# Side-chain replacements in an antibody Fv against a MIP18 family-like protein

Target, a MIP18 family-like domain-containing protein: MSVETPPMEGAPLIRPSSTDHPLHEQIVEACRSVFDPEIPVNIYDLGLIYTIEISDEAEVDIIMTLTAPGCPVAGEMPGWVAEAVEPLPGVKQVNVALTWEPPWGMEMMSDEARLELGFM

Starting Fv, numbered sequentially along each chain: VH: QVQLVQSGAEVKKPGSSVKVSCKASGGTFDDLSFSWVRQAPGQGLEYLGYILVYFGYTRYNQKFKGRVTITADKSTSTAYMELSSLRSEDTAVYYCARGDEDGYYGSKLAYWGQGTMVTVSS VL: DVVMTQSPLSLPVTLGQPASISCRSSQSVLYNGSVNLLYWFQQRPGQSPRRLIYKASNRSSGVPDRFSGSGSGTDFTLKISRVEAEDVGVYYCMQSVEFPYTFGQGTKLEIK

Predicted structure:
């Protein structure tokens, strides 16, 4: 049997995430405030956030990727994600880490992002 | 050692089209954007548009309003710019450019082609 | 469109002396509160442009350390600490915070 991703169709968060935690939706919206400067879509809907884990102590661990090493702001993005999430009420600590596994692909975008970029 | 080599100079009549090529070597083609910038004689620089090669996503300066088309051919590592309905004010040197291969703190226009002179005259 | 305004437009400089070029944008080029998407280019006579500076202050590979960029938001400066004969050319700033990306008018540096 193949291993299936936990997210819904057209789905960001390809790894298991703390979706029942009360802070989850606010953290997702904070990630939606971060944009790629060349692709006019926020990085959450672009599928760059792989997981959001939230401990009982409200410590937030985010694993994310980049579309390619060539993105002009790639080095800054993890910091921007941390800066967007850190001030949220109830968040104690934020850690953001990069991964390249699995490599990002267009299938990780939300349906809304695909529509906006013309990949229908 | 990234290298961008453009096609040769062209002389065109008003109302026609020109397609300029930009062949890339010495780097990754698919992961980067390629930009087109022009310079009329004795004038400054003007951004035409770009393509994100992996996505096939393009953006065009609205000043050119549908007259510019930017494409890429991954199999030949070549980017193209086509300008249609040419006018005398389109006489310029047309440059292709790309970002750094690292991209991390690099950004746009790190490497430039040699330029292609396009002359529009009757 | 973001308007990029350079001054001076013509800059005669004595060989070996410093030079300074100003670039002002009609709106902030500070992207997401942290990164100035501001560039400096040099175009020597008869040549393609060459990127000198990216992100306002980062020197491109192979660019001599006598070139430096500074500034944030809307006001930027390119400095050449000691002008050499090879520095003759036109210098352009550019923003990439809002498409279409736009260049300043250029500053022609000449040895007097």

All structures and effects on binding were computed predictions, and none was measured experimentally.

Step 1. VH p.Ser33Tyr was made in CDR-H1, where the serine's contacts were unknown because the starting Fv could not be placed reliably on the target. The replacement was predicted to impair binding, and the parent sequence was kept. Placement remained uncertain with the larger tyrosine, leaving no structural explanation.

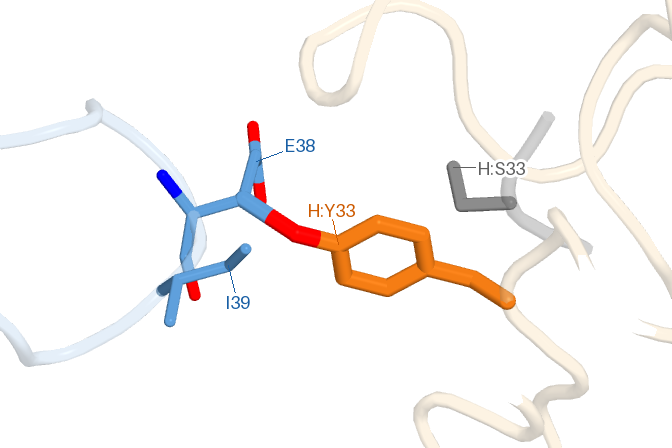
VH p.Ser33Tyr, with the old side chain in gray, the new one in orange, and target Glu38 and Ile39 in blue. Dashes in these pictures mark polar contacts in a single prediction; the text goes by what most predictions agree on, which may be fewer bonds.

Step 2. VL p.Asn32Phe exchanged a small CDR-L1 amide, also without assignable contacts, for an aromatic ring. This variant came out behind in the prediction and was dropped. It still lacked a dependable binding position, so contacts could not account for the result.

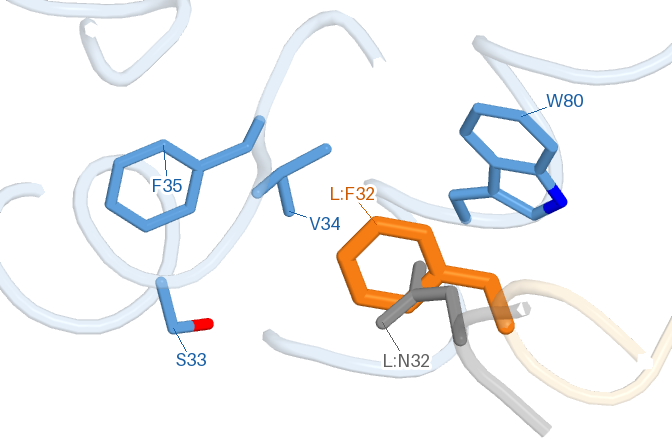
VL p.Asn32Phe with target Ser33, Val34, Phe35 and Trp80.

Step 3. VL p.Asn32Gln lengthened the same asparagine by a methylene group while keeping its amide. The Fv was predicted to bind more tightly and became the parent sequence. It now adopted a defined position, with VL Gln32 resting against target Trp80. The extra reach probably let a flexible, polar side chain meet the indole without the rigid bulk of phenylalanine.

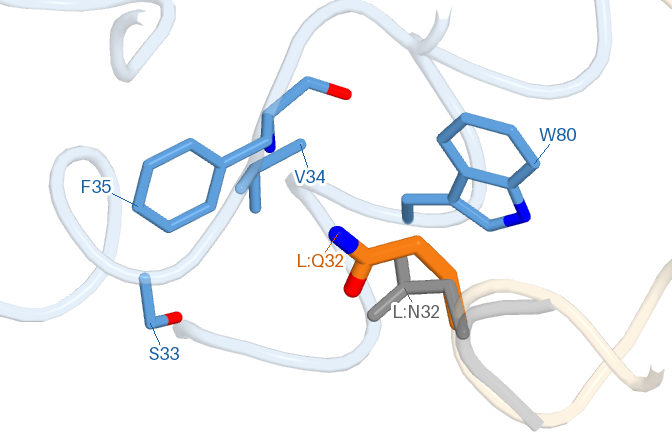
VL p.Asn32Gln with target Ser33, Val34, Phe35 and Trp80.

Step 4. VH p.Leu52His altered a CDR-H2 leucine that lay against target Glu38 and Ile39. By the model, the variant was less likely to bind, and leucine was retained. The complex was no longer well defined. A polar, flat imidazole may have matched the isoleucine and the aliphatic part of the glutamate less well than leucine did.

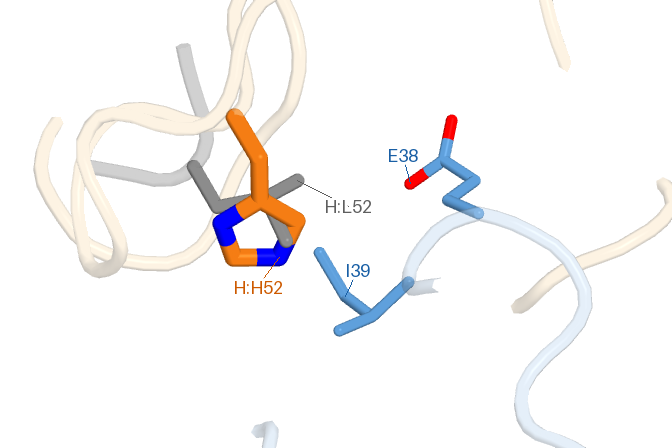
VH p.Leu52His shown with target Glu38 and Ile39.

Step 5. VH p.Asp31Leu removed the charge from a CDR-H1 residue that only grazed target Ala68 and Pro69. It was predicted to impair binding severely and was discarded. No reliable arrangement of the complex remained. Such marginal contacts did not explain so large a loss, although an exposed loop position may have suited aspartate better than a hydrophobic group.

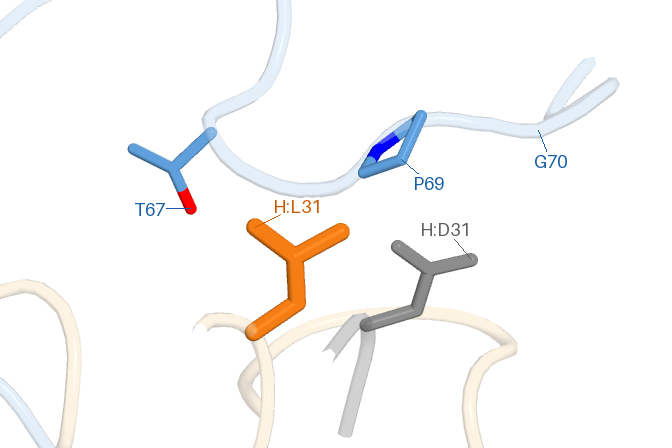
VH p.Asp31Leu with target Thr67, Pro69 and Gly70.

Step 6. VH p.Asp31Arg reversed the charge of that aspartate at the fringe of target Ala68 and Pro69. Weaker binding was predicted, so the parent sequence stood. The arginine's contacts could not be established. Since both leucine and arginine fell behind, the short side chain or negative charge of aspartate may have mattered more than polarity alone.

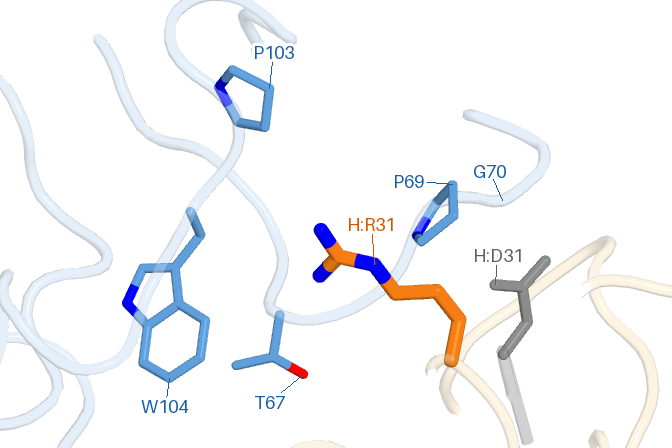
VH p.Asp31Arg with target Thr67, Pro69, Gly70, Pro103 and Trp104.

Step 7. VH p.Tyr105Asn shortened a CDR-H3 residue that packed against target Pro37, Met77 and Trp80. Predicted binding was essentially unchanged, and the replacement was not carried forward. Asparagine made no consistent target contact. VH Arg59 also lost contact with target Pro40, and VH Tyr104 lost its hydrogen bond to target Thr67. These losses did not explain the neutral outcome, which suggested that the ring was dispensable.

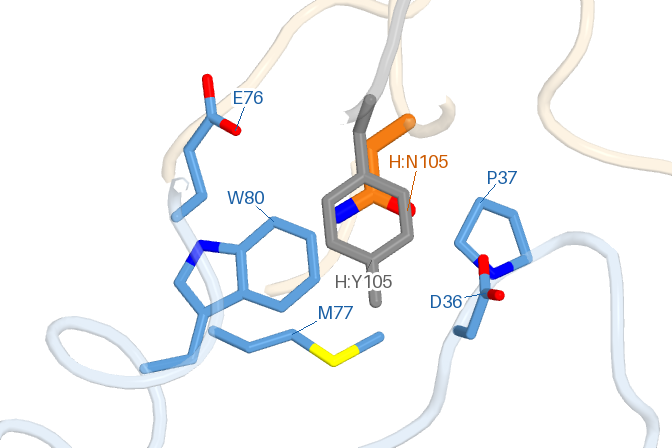
VH p.Tyr105Asn with target Asp36, Pro37, Glu76, Met77 and Trp80.

Step 8. VH p.Tyr105Arg put a long, cationic side chain where tyrosine had met target Pro37, Met77 and Trp80. The prediction placed it behind the parent sequence, which was kept. The Fv shifted, and the arginine merely brushed target Pro72. Packing of VH Tyr54 on target Pro69 and of VH Arg59 on target Pro40 disappeared, as did the hydrogen bond from VH Tyr104 to target Thr67. A charge facing this largely nonpolar patch may have driven the displacement.

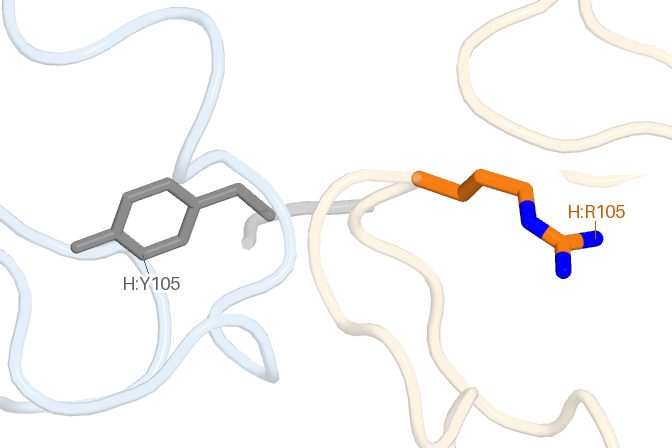
VH p.Tyr105Arg, with the old binder laid onto the new pose and no target residue close enough to be drawn.

Step 9. VH p.Tyr105Phe removed only the hydroxyl from the tyrosine touching target Pro37, Met77 and Trp80. The variant was far less likely to bind, by the model, and was set aside. Its position on the target became uncertain. Given the tolerance of asparagine, an uncharged polar group may have been preferable here, but the contacts did not show why.

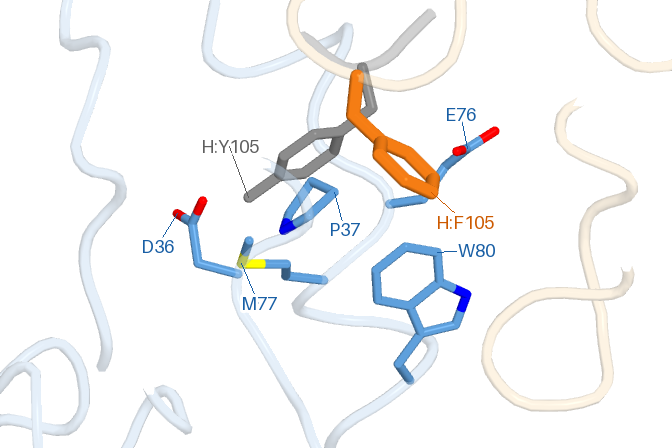
VH p.Tyr105Phe with target Asp36, Pro37, Glu76, Met77 and Trp80.

Step 10. VH p.Arg59Phe replaced the CDR-H2 arginine that leaned on target Pro40. Much weaker binding was predicted, and arginine stayed. The variant could not be positioned with confidence. Although aromatic rings often pack well on proline, this site may have depended on the reach, flexibility or charge of arginine.

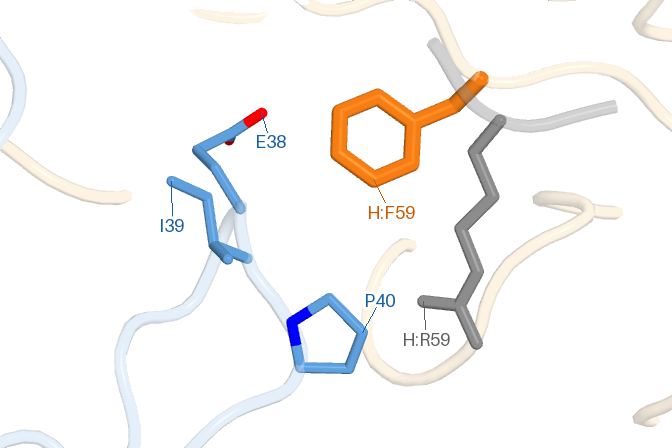
VH p.Arg59Phe shown with target Glu38, Ile39 and Pro40.

Step 11. VH p.Tyr50Trp enlarged a CDR-H2 residue that was hydrogen-bonded to the backbone of target Glu38. It came out far behind in the prediction and was not adopted. No trustworthy contacts could be assigned. Tryptophan lacks the tyrosine hydroxyl, and its larger ring probably could not present a donor in the geometry that the backbone required.

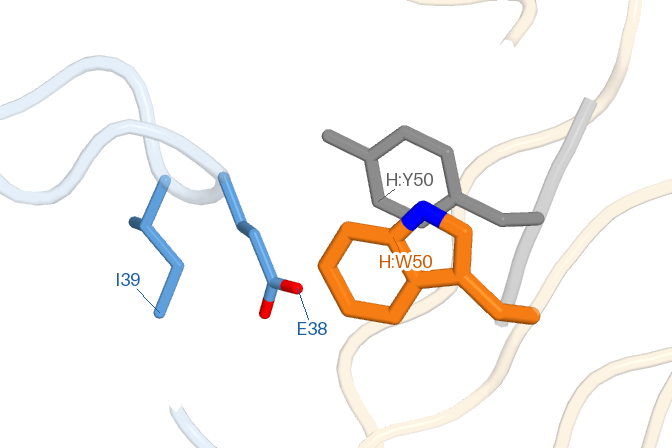
VH p.Tyr50Trp with target Glu38 and Ile39.

Step 12. VL p.Ser34Phe changed a CDR-L1 serine that formed a hydrogen bond with target Trp80. The replacement was predicted to impair binding greatly, leaving the parent sequence in place. The Fv no longer settled into a clear position. Phenylalanine could not supply the same hydrogen bond, and its bulk may also have crowded the indole.

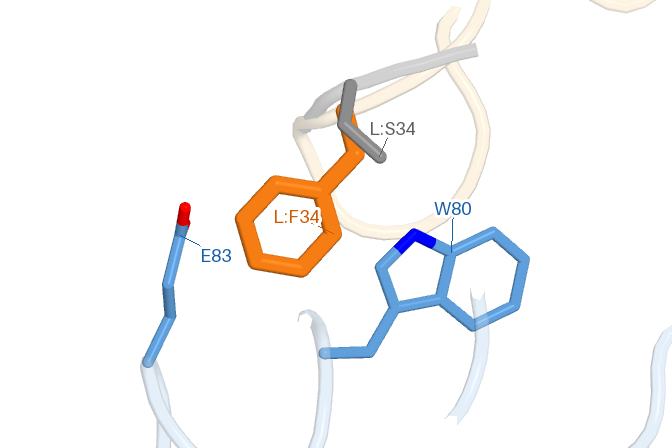
VL p.Ser34Phe with target Trp80 and Glu83.

Step 13. VL p.Lys55Arg conserved the charge of a CDR-L2 lysine engaged in a salt bridge with target Glu76. The Fv was predicted to bind more weakly, and lysine was retained. The modelled complex was too uncertain to show whether the bridge survived. Positive charge alone appeared insufficient, perhaps because the broad guanidinium group fitted less well than the compact amine.

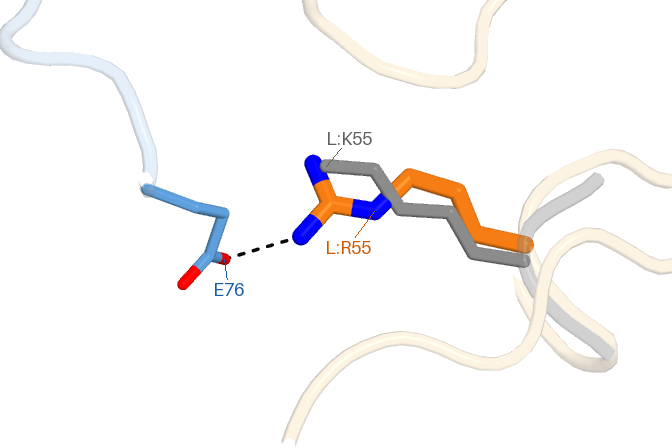
VL p.Lys55Arg shown with target Glu76.

Step 14. VL p.Leu37Ile moved the branch point of a CDR-L1 side chain that had no persistent contact with the target. The variant came out about level in the prediction, and the parent sequence was kept. Isoleucine made no lasting contact either, consistent with a conservative change at a position contributing little directly to the interface.

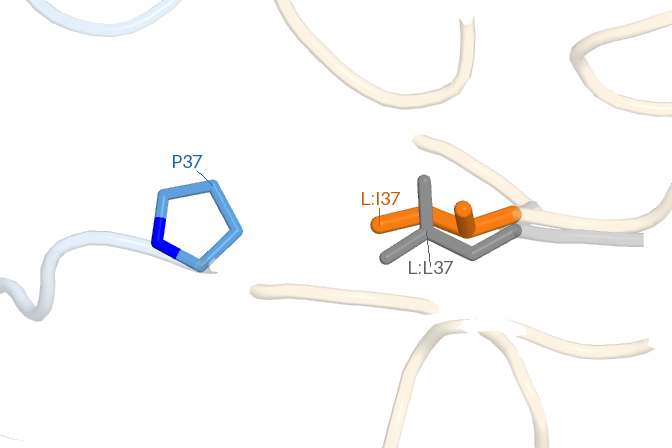
VL p.Leu37Ile with target Pro37.

Step 15. VL p.Ser34Val placed a small, branched hydrocarbon where serine was hydrogen-bonded to target Trp80. By the model, binding became far less likely, and serine was again retained. The new contacts could not be determined. Because valine and phenylalanine both caused large losses despite their different sizes, the missing hydroxyl was a plausible shared cause, although crowding was not excluded.

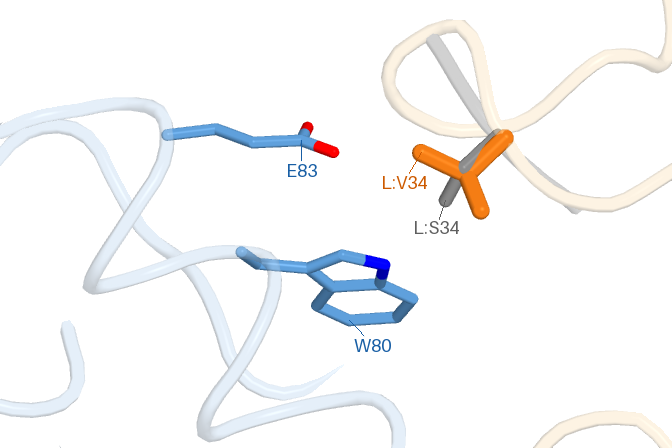
VL p.Ser34Val with target Trp80 and Glu83.

Step 16. VH p.Phe55Gln introduced an amide in place of a CDR-H2 ring that touched target Ile39, Trp104, Met106, Met109, Leu117 and Phe119. The replacement was predicted to improve binding and joined VL Gln32 in the parent sequence. Glutamine kept only target Ile39 and Trp104 from that group, but added packing and a hydrogen bond with target Thr67. Neighboring VH Tyr54 gained contact with target Ala68. A directed polar interaction and a closer fit to this loop apparently outweighed the lost hydrophobic contact.

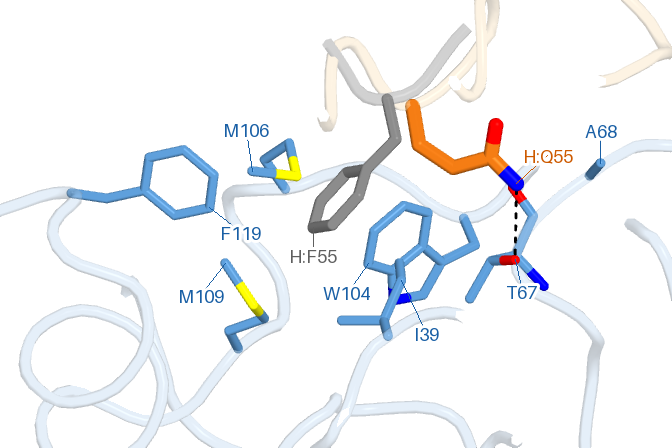
VH p.Phe55Gln with target Ile39, Thr67, Ala68, Trp104, Met106, Met109 and Phe119.

Step 17. VL p.Tyr31Phe removed the hydroxyl from a CDR-L1 tyrosine that was hydrogen-bonded to the backbone of target Phe35 and lay against target Pro37 and Trp80. The variant came out ahead in the prediction and was adopted. Phenylalanine packed against target Phe35, Asp36, Pro37 and Trp80. VL Gln32 took over the hydrogen bond to the target Phe35 backbone and reached target Val34, while VL Ser34 added packing on target Trp80. Losing the hydroxyl probably let the loop seat more closely, with a neighbor satisfying the backbone instead.

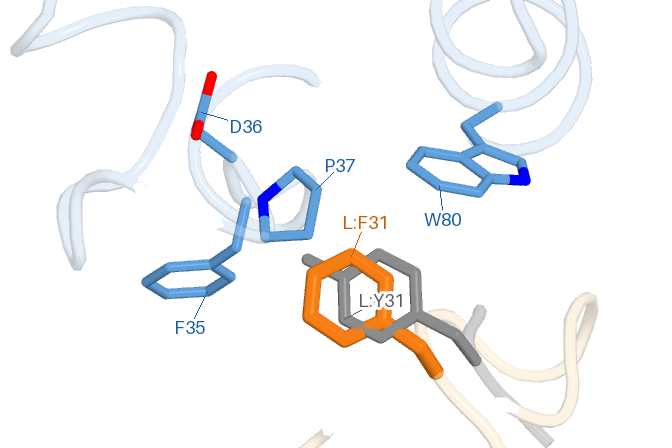
VL p.Tyr31Phe with target Phe35, Asp36, Pro37 and Trp80.

The best design overall carried VH p.Phe55Gln and VL p.Tyr31Phe + p.Asn32Gln. It was predicted to bind far more tightly than the starting Fv, and its interface was modelled with moderate confidence.

Final Fv: VH: QVQLVQSGAEVKKPGSSVKVSCKASGGTFDDLSFSWVRQAPGQGLEYLGYILVYQGYTRYNQKFKGRVTITADKSTSTAYMELSSLRSEDTAVYYCARGDEDGYYGSKLAYWGQGTMVTVSS VL: DVVMTQSPLSLPVTLGQPASISCRSSQSVLFQGSVNLLYWFQQRPGQSPRRLIYKASNRSSGVPDRFSGSGSGTDFTLKISRVEAEDVGVYYCMQSVEFPYTFGQGTKLEIK

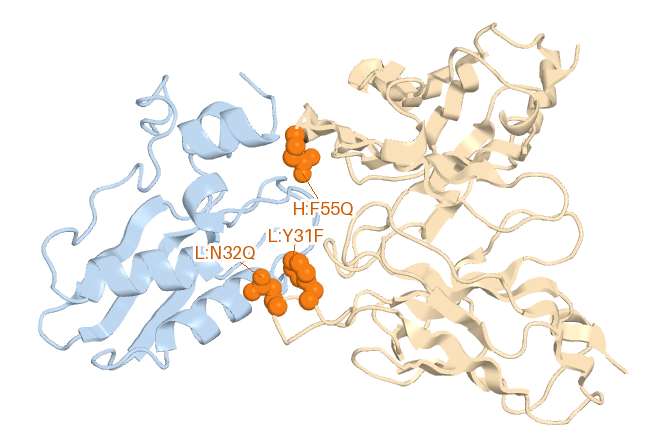
The whole final complex, with the target in pale blue, the binder in pale orange and the side chains that differ from the start as orange spheres.

On VL, the predictions favored a CDR-L1 that combined packing with hydrogen bonds around target Ser33 to Pro37 and Trp80. This meant a nonpolar ring at VL Phe31, an amide at VL Gln32 long enough to bond to the backbone of target Ser33 and Phe35, and a small hydroxyl-bearing side chain at VL Ser34 for target Trp80. Target Glu76 was met by a salt bridge from VL Lys55 and packing from VL Val35.

On VH, the favored interface centered on target Glu38 to Pro40. Target Glu38 received a backbone hydrogen bond from VH Tyr50 and a salt bridge from VH Lys108, while aliphatic VH Leu52 covered it and target Ile39. VH Arg59 lay against target Pro40, and aromatic VH Tyr57 spanned target Ile39, Pro40, Leu117 and Phe119. The target loop from Thr67 to Pro69 was served by the VH Tyr54 ring and the VH Gln55 amide. The roles of VH Tyr54, Tyr57 and Lys108 and of VL Val35 rested on modelled contacts alone, as none was varied.

The predictions weighed most heavily against hydrophobic replacements of VH Asp31, VH Arg59 and VL Ser34, tryptophan at VH position 50 and phenylalanine at VH position 105. They also disfavored arginine at VH positions 31 and 105 and VL position 55, histidine at VH position 52, and the aromatic rings tried at VH position 33 and VL position 32. Overall, they favored well-placed polar groups beside close packing over added hydrophobic bulk.